# Fitting a nanobody to a DUF982 protein

How can a binder grip a surface where charged side chains, which are costly to strip of water, sit among nonpolar ones? That is the problem posed by this DUF982 domain-containing protein from Phyllobacteriaceae. All structures and outcomes here are computed rather than measured, so real binding may differ.

Target: MNDRMFDSPVFVKSGDSLIQEIACLEDALEFLYAWPKNRRGTIFETALRACQRAFDGGYPLTAARDAFSGFARSVKILEDVSMPLPWMTGKGGRGGGLTV

Starting nanobody: QVQLVESGGGSVQAGGSLRLSCAASGRDVDNYIMAWFRQAPGKERENVAVISVIGLKIYYAESVKGRFTISRDNAKNTVYLQMNSLKPEDTAVYYCAAQEYPASLDYFSEEYAYWGQGTQVTVSS

In silico complex, binder last:
């Protein structure tokens, strides 16, 4: 199993109708590096730094997940996993979540 | 608005190596999933390899695993395919393709919006 796997995935809105599963640090870094450069604020930079440090082994994995979730919430793409039907399949390396 | 141009194709004997390049222009592709496809005469186009935005996730077709390596240099807006231990069955036109992220790491050709014109690779026995 990948040592960079989150305890639980973070689900984010992807495009117009899909929900993307962010299950590990690799997923988070791919998402963050693809985020538009002109929309990278302080919360984005904090999440990127946390995920990079965790990837390098110098930062707790759970703290990096929380920083990523905080970024996703700040840009209003975070899906609340407390919903009764949390799984979706869409475009992503791992399946799960809701299609809206 | 993304133009892709492949280069590096040619003829080589079985067991040889070639390195394909795909230069992107018109727009930076540093937020695109990039892929190589190939099409042999009389066959359907098939995926060869896919590389994620920063290369942390890579997919290879089983027929090329261990022999081909996809890589990218976002500073140069370029994607590469290093092809080693070439076989006659690798003979095909090779295409570079781009799909805007966020998207899955797809190996289906219909998911890719931008395509190069292709470069011929011929492997003689």
């Amino acid at each position: 199993m990948n040592d960079r796997m989150f305890d639980s995935p973070v689900f984010v809105k992807s495009g117009d109708s899909l929900i993307q599963e962010i299950a590990c640090l690799e997923d988070a870094l791919e998402f963050l590096y693809a985020w538009p450069k002109n929309r990278r604020g302080t919360i984005f930079e904090t999440a990127l730094r946390a995920c990079q440090r965790a990837f390098d082994g110098g930062y707790p994995l759970t703290a990096a997940r929380d920083a990523f979730s905080g970024f996703a919430r700040s840009v209003k793409i975070l899906e609340d996993v407390s919903m009764p039907l949390p799984w979706m399949t869409g475009k992503g390396g791992r399946g799960g979540g809701l299609t809206v | 608005q993304v133009q892709l141009v492949e280069s590096g194709g040619g003829s080589v004997q079985a067991g040889g190596s070639l390195r394909l390049s795909c230069a992107a222009s018109g727009r930076d592709v540093d937020n695109y999933i990039m892929a190589w496809f190939r099409q042999a005469p009389g066959k359907e186009r098939e995926n060869v390899a896919v590389i994620s935005v920063i290369g942390l996730k890579i997919y290879y077709a089983e027929s090329v695993k261990g022999r081909f390596t996809i890589s990218r240099d976002n500073a140069k807006n370029t994607v590469y395919l290093q092809m080693n231990s070439l076989k006659p069955e690798d003979t095909a036109v090779y295409y570079c393709a781009a799909q805007e992220y966020p998207a899955s790491l797809d190996y289906f050709s219909e998911e890719y919006a931008y395509w190069g014109q292709g470069t011929q690779v011929t492997v003689s026995s």

Numbering is sequential along each chain, without an antibody scheme. Initially, the nanobody's CDR2 loop meets the target helix around Glu30, while CDR1 reaches the target's loop residue Lys37. Each trial modifies the best design so far and is compared with it. Changed residues belong to the binder, and their contact partners to the target.

## CDR3 and CDR2

Trial 1. In CDR3, Tyr101 grazes Ala34, and Pro102 grazes Ser14 and Gln20. What does Y101F + P102I do?

Prediction: Binding is computed to be about unchanged, so the starting design stays. The pose shifts, with Phe101 resting on Ala34, Trp35 and Pro36 and Ile102 making no lasting contact. The new packing may merely offset what is lost.

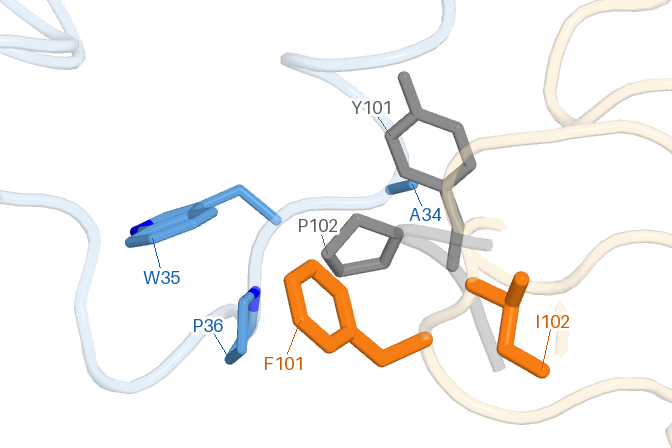
Y101F + P102I near target Ala34, Trp35 and Pro36, with the old binder overlaid on the new pose (old side chains gray, new orange, target blue). In every panel, a dashed line is a polar contact in that particular model; some don't hold up in repeat predictions, and the text doesn't count them.

Trial 2. CDR2's Ser52 packs against and hydrogen-bonds to Glu30, while Tyr101 skims Ala34. How does S52A + Y101D fare?

Prediction: It is a far poorer predicted binder, with no reliable pose, and is dropped. Alanine lacks the bonding hydroxyl, and aspartate brings negative charge toward an acidic helix. Either could be responsible.

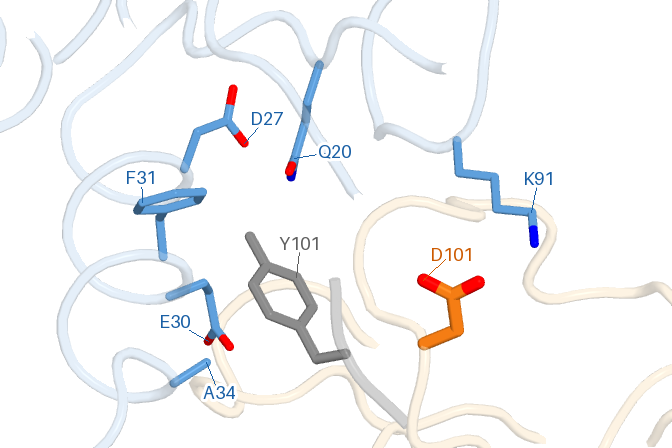
Y101D overlaid on the earlier pose, near target Glu30, Phe31 and Ala34.

Trial 3. Ser52 bonds to Glu30, and CDR2's Lys57 forms a salt bridge with Asp27. What follows from S52T + K57G?

Prediction: Predicted binding is greatly reduced, and the pair is rejected. No convincing pose emerges. Threonine keeps a hydroxyl but its methyl may crowd the site, while glycine cannot form the salt bridge.

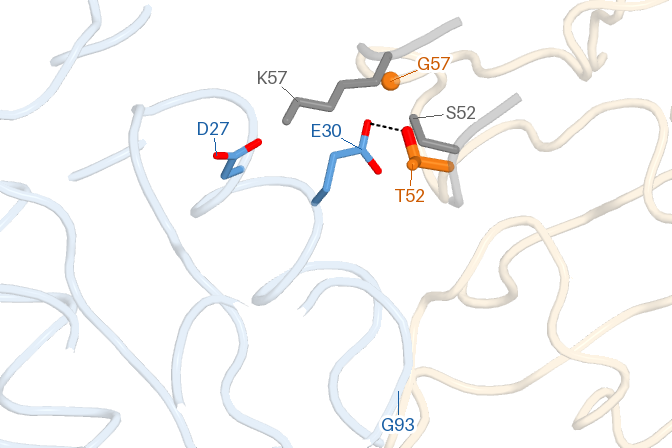
S52T + K57G beside target Asp27 and Glu30.

## CDR1 and the CDR3 periphery

Trial 4. CDR1's Asn31 only brushes Ala34, as CDR3's Asp106 does Lys91. What is expected of N31T + D106S?

Prediction: This is expected to be a much stronger binder and becomes the best design so far. In a shifted pose, Thr31 packs against Ala34 and Lys37, while Ser106 has no stable partner. Threonine's methyl plausibly suits this patch, though removing the aspartate may also contribute.

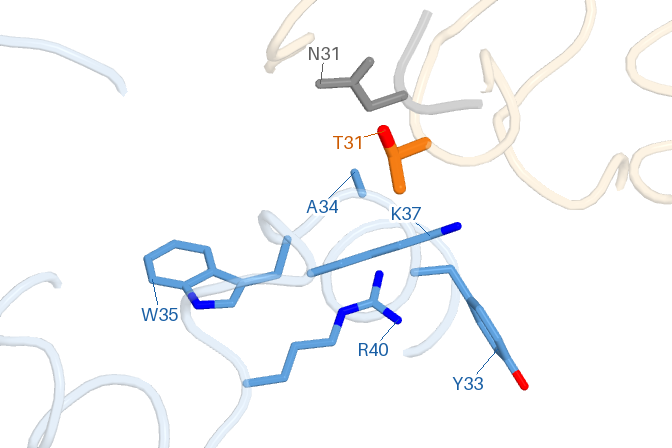
N31T near target Ala34 and Lys37.

Trial 5. CDR1's Asp30 forms a salt bridge with Lys37, and CDR3's Tyr107 lies against the target's Val100. How does D30Y + Y107D compare?

Prediction: The pair is computed to be unfavorable and is discarded. The pose moves, Tyr30 packs on Lys37 and bonds to its backbone, and Asp107 is left without a partner. Binder Tyr101 gains a hydrogen bond to Gln20 but leaves Pro36, and binder Thr31 leaves Lys37. The gains apparently fail to repay the lost salt bridge and packing.

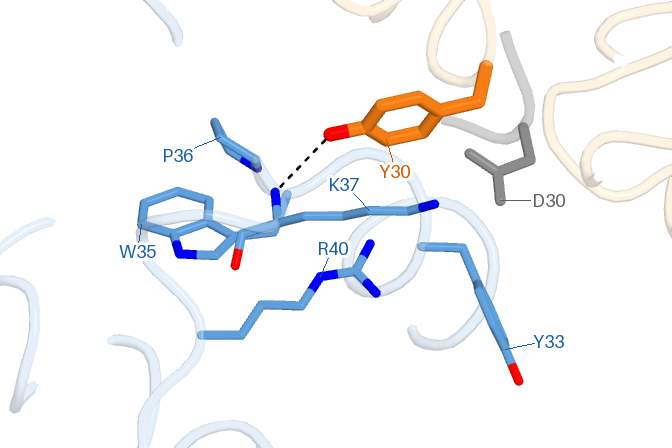
D30Y beside target Pro36, Lys37 and Arg40.

Trial 6. Neither Pro102 nor Phe108 in CDR3 now touches the target consistently. What does P102S + F108S bring?

Prediction: Predicted binding is improved, and both changes are kept. Neither serine makes steady contact, but binder Tyr101 now hydrogen-bonds to the strand residue Gln20 and packs on it, as does binder Ala103. Tyr101 leaves Pro36, and binder Thr31 leaves Lys37. The effect seems indirect, perhaps through a reshaped CDR3.

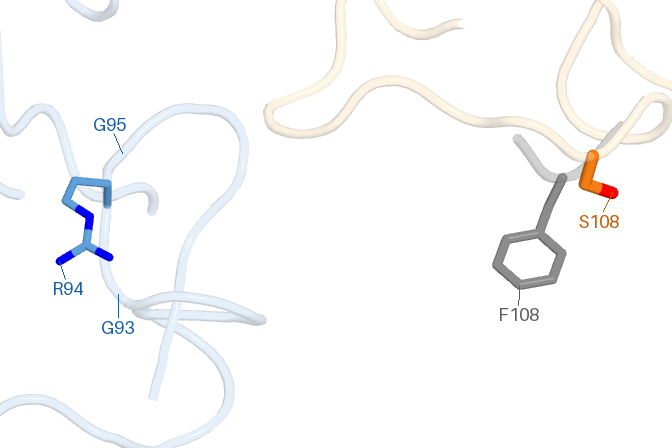
F108S with target Gly93, Arg94 and Gly95.

## Around the target helix and Lys37

Trial 7. CDR2's Ile54 packs on Leu29, Glu30 and Tyr33, and Leu56 on Glu26, Leu29, Glu30 and Phe55. Both bond to Glu30 through their backbones. What happens with I54V + L56R?

Prediction: The pair is predicted to destabilize the complex severely and is set aside. The pose becomes uncertain. Valine may underfill its site, while arginine puts charge against nonpolar Leu29 and Phe55.

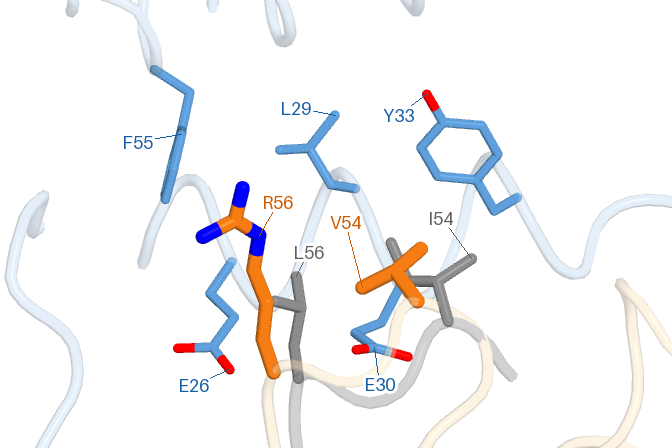
I54V + L56R near target Leu29, Glu30, Tyr33 and Phe55.

Trial 8. CDR1's Asp28 now forms a salt bridge with Lys37, and CDR2's Gly55 bonds to Glu30 through its backbone. How does D28I + G55R do?

Prediction: A much weaker binder is expected, with no dependable pose, so neither change stays. Isoleucine forfeits the salt bridge, and arginine may distort a turn that suits glycine.

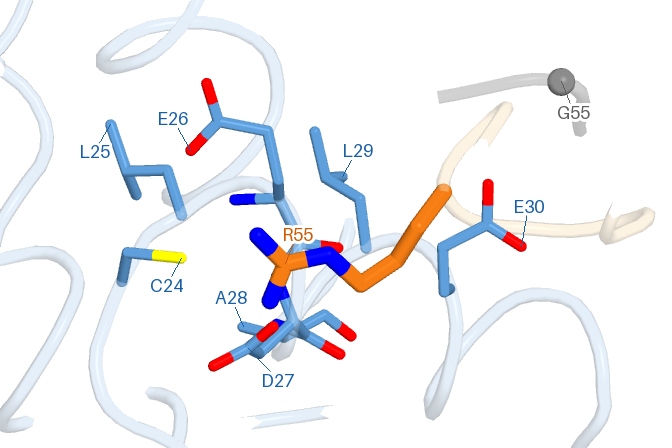
G55R overlaid on the earlier pose, near target Glu26, Asp27 and Glu30.

Trial 9. Ser52 bonds to Glu30, while Tyr101 bonds to Gln20 and packs against Gln20, Phe31 and Ala34. What results from S52Q + Y101K?

Prediction: Computed binding falls sharply, and the pair is dropped. The binder finds no settled position. Glutamine may be too long to replace serine, and lysine lacks tyrosine's flat packing surface.

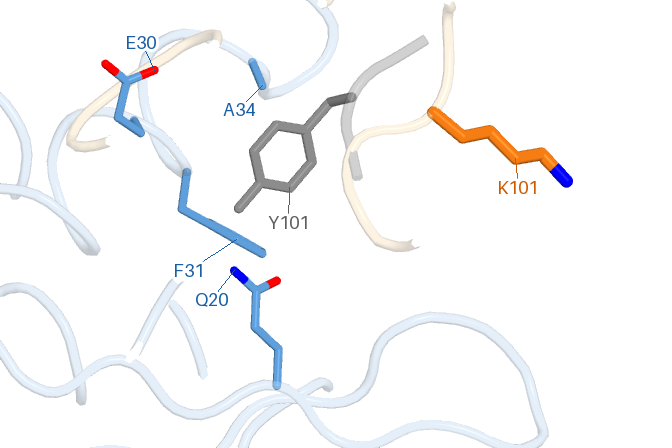
Y101K overlaid on the earlier pose, near target Gln20, Phe31 and Ala34.

Trial 10. Asp30 pairs with Lys37, and Thr31 rests on Ala34. What is the effect of D30E + T31Y?

Prediction: The variant is a far poorer predicted binder and is not kept. Glu30 of the binder retains the salt bridge, but Tyr31 only skims Tyr33, Lys37 and Arg40. Binder Tyr101 gains packing on the target's Glu30, while binder Asp28 loses its bridge and Val53 leaves Ala34. The bulky ring may unseat its neighbors.

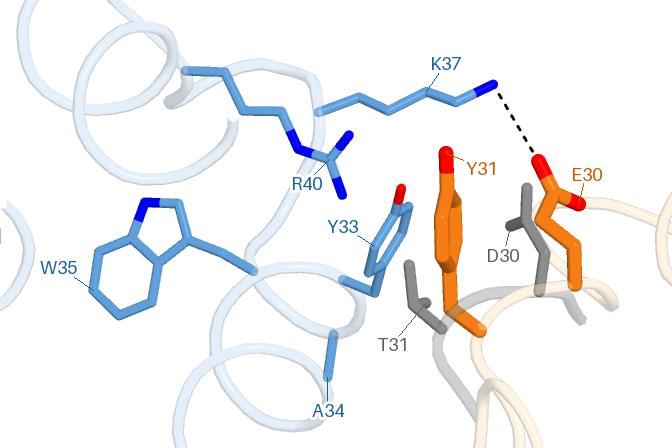
D30E + T31Y near target Tyr33, Lys37 and Arg40.

Trial 11. Leu56 covers Glu26, Leu29, Glu30 and Phe55, whereas CDR3's Ser104 has no steady contact. How does L56Q + S104G perform?

Prediction: The pair is computed to be strongly unfavorable and is rejected. Gln56 keeps the glutamate contacts and backbone bond but loses Leu29 and Phe55, suggesting that nonpolar packing matters here. Gly104 stays out of contact, though it could loosen CDR3.

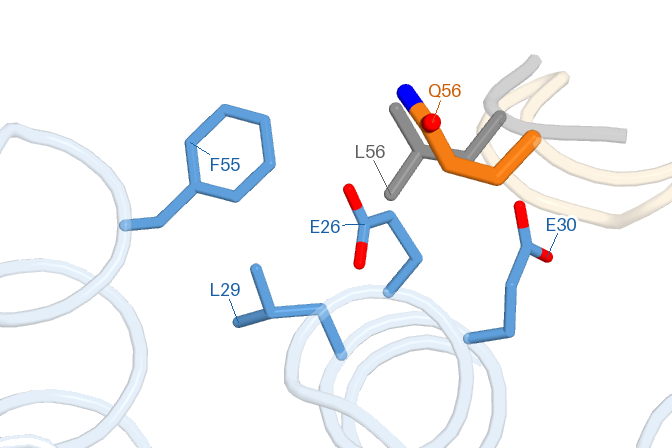
L56Q near target Glu26, Leu29, Glu30 and Phe55.

Trial 12. CDR2's Val53 packs on Tyr33 and Ala34, and Leu56 reaches Leu29 and Phe55. Both backbones bond to Glu30. What does V53E + L56F do?

Prediction: Modelled binding drops steeply, no trustworthy pose remains, and the pair is discarded. Glutamate would bring like charge near Glu30, and phenylalanine, although nonpolar, may not fit leucine's space.

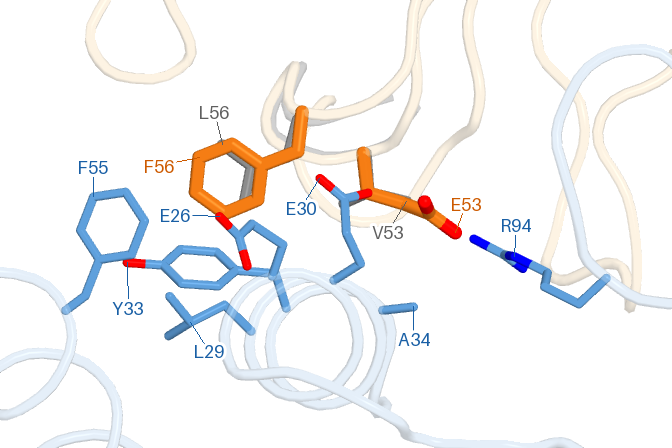
V53E + L56F near target Leu29, Glu30, Tyr33 and Phe55.

## Across the three binding loops

Trial 13. Tyr101 spans Gln20, Phe31 and Ala34, and Ala103 touches Gln20. What is expected of Y101N + A103V?

Prediction: This is expected to be a weaker binder and is not adopted. Asn101 merely brushes Ala34. Val103 packs on Gln20 and Phe31, and binder Thr31 regains Lys37, but these probably cannot replace the ring and its hydrogen bond.

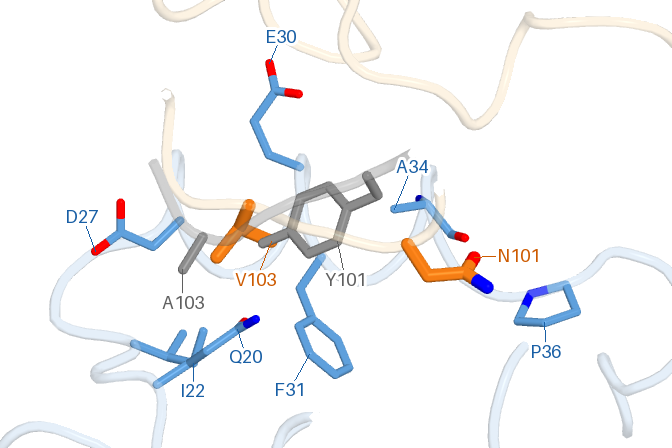
Y101N + A103V near target Gln20, Phe31 and Ala34.

Trial 14. Thr31 sits on Ala34, and Ile54 on Leu29, Glu30 and Tyr33. How does T31A + I54L compare?

Prediction: Predicted binding is much reduced, so both changes are dropped. Ala31 hardly reaches Tyr33 and Ala34, while Leu54 keeps isoleucine's partners. Binder Tyr101 gains packing on Glu30, but Ser52 loses its own, Val53 leaves Ala34 and Gly55 loses its backbone bond. Small differences in shape seem to disturb CDR2's seating.

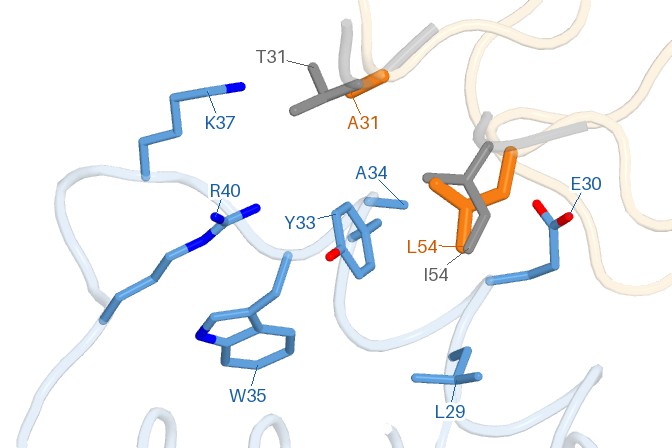
T31A + I54L near target Leu29, Glu30, Tyr33 and Ala34.

Trial 15. Gly55 bonds to Glu30 through its backbone, and Ser104 has no regular partner. What follows from G55L + S104W?

Prediction: The complex is predicted to be greatly destabilized, with no credible pose, and the pair is rejected. As in trial 8, a side chain at binder position 55 may strain the turn, though tryptophan's bulk could also interfere.

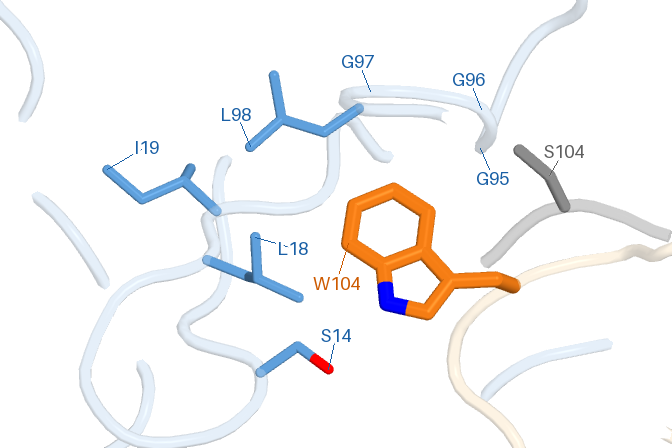
S104W near target Ser14, Leu18 and Ile19.

Trial 16. Thr31 packs against Ala34, and Lys57 pairs with Asp27. How does T31Y + K57T fare?

Prediction: It is a much poorer predicted binder, lacks a clear pose and is set aside. Tyrosine again may be too large, and threonine cannot balance Asp27's charge.

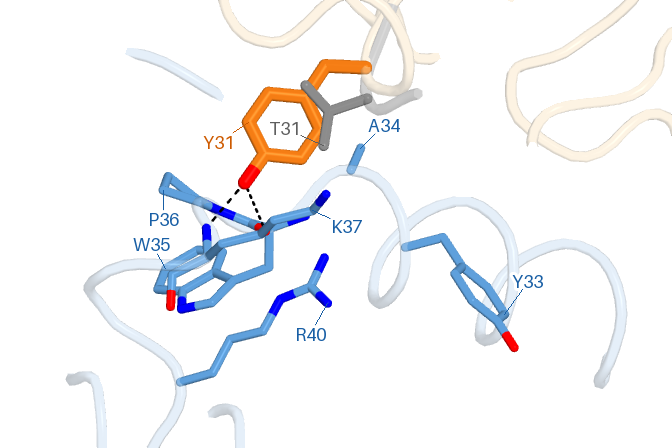
T31Y near target Tyr33, Ala34 and Lys37.

Trial 17. CDR3's Gln99 and Glu100 make no lasting target contact. What does Q99R + E100K do?

Prediction: The pair is computed to be favorable and is kept. Neither new residue touches the target steadily. Binder Thr31 regains Lys37, Tyr101 adds packing on Glu30, and Asp28 trades its salt bridge with Lys37 for packing. Added positive charge may suit the acidic helix, but direct contacts do not explain the gain.

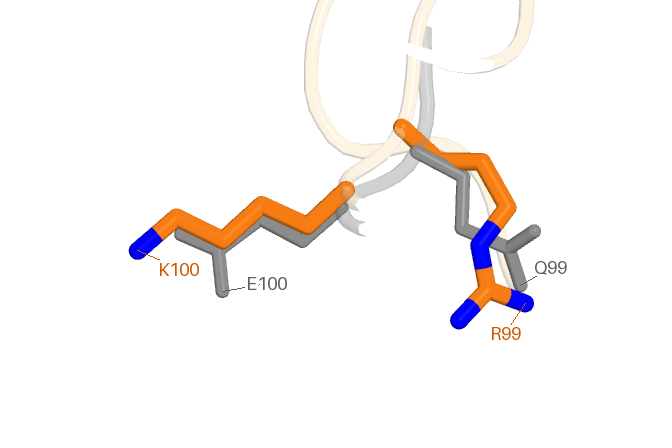
Q99R + E100K, with no target residue close enough to be drawn.

## What this target wants

The best design overall carries N31T + Q99R + E100K + P102S + D106S + F108S and is a far better predicted binder than the start.

Final nanobody: QVQLVESGGGSVQAGGSLRLSCAASGRDVDTYIMAWFRQAPGKERENVAVISVIGLKIYYAESVKGRFTISRDNAKNTVYLQMNSLKPEDTAVYYCAARKYSASLSYSSEEYAYWGQGTQVTVSS

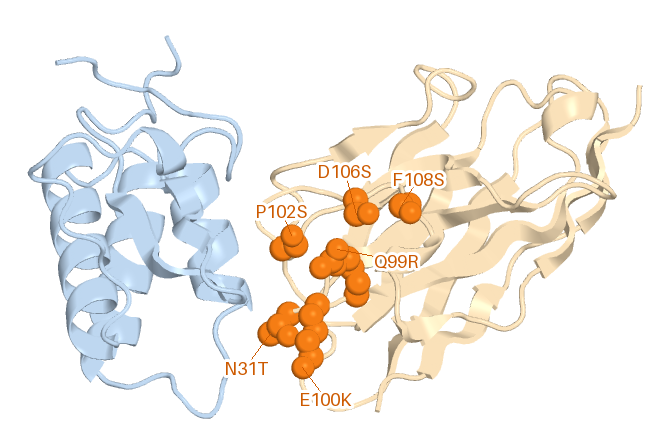
The final complex, with the target pale blue, the binder pale orange and changed side chains as orange spheres.

Because the changes came in pairs, individual preferences remain inferences. The predictions favor an intact CDR2, holding the target's Glu30 with the small Ser52 hydroxyl and the backbone of residues 53 to 56. Val53, Ile54 and Leu56 supply nonpolar packing, Gly55 needs no side chain, and positive Lys57 meets the target's Asp27.

In CDR1, they favor acidic Asp30 opposite the target's Lys37 and compact Thr31 against its Ala34. In CDR3, they favor aromatic Tyr101 across the target's Gln20, Phe31 and Ala34, with Ala103 alongside. Outside direct contact, serines at binder positions 102, 106 and 108 and basic residues at 99 and 100 accompany predicted gains.

The predictions argue against altering CDR2's contact residues even conservatively, placing tyrosine or alanine at binder position 31, or exchanging the ring at 101 for a charged or small polar side chain.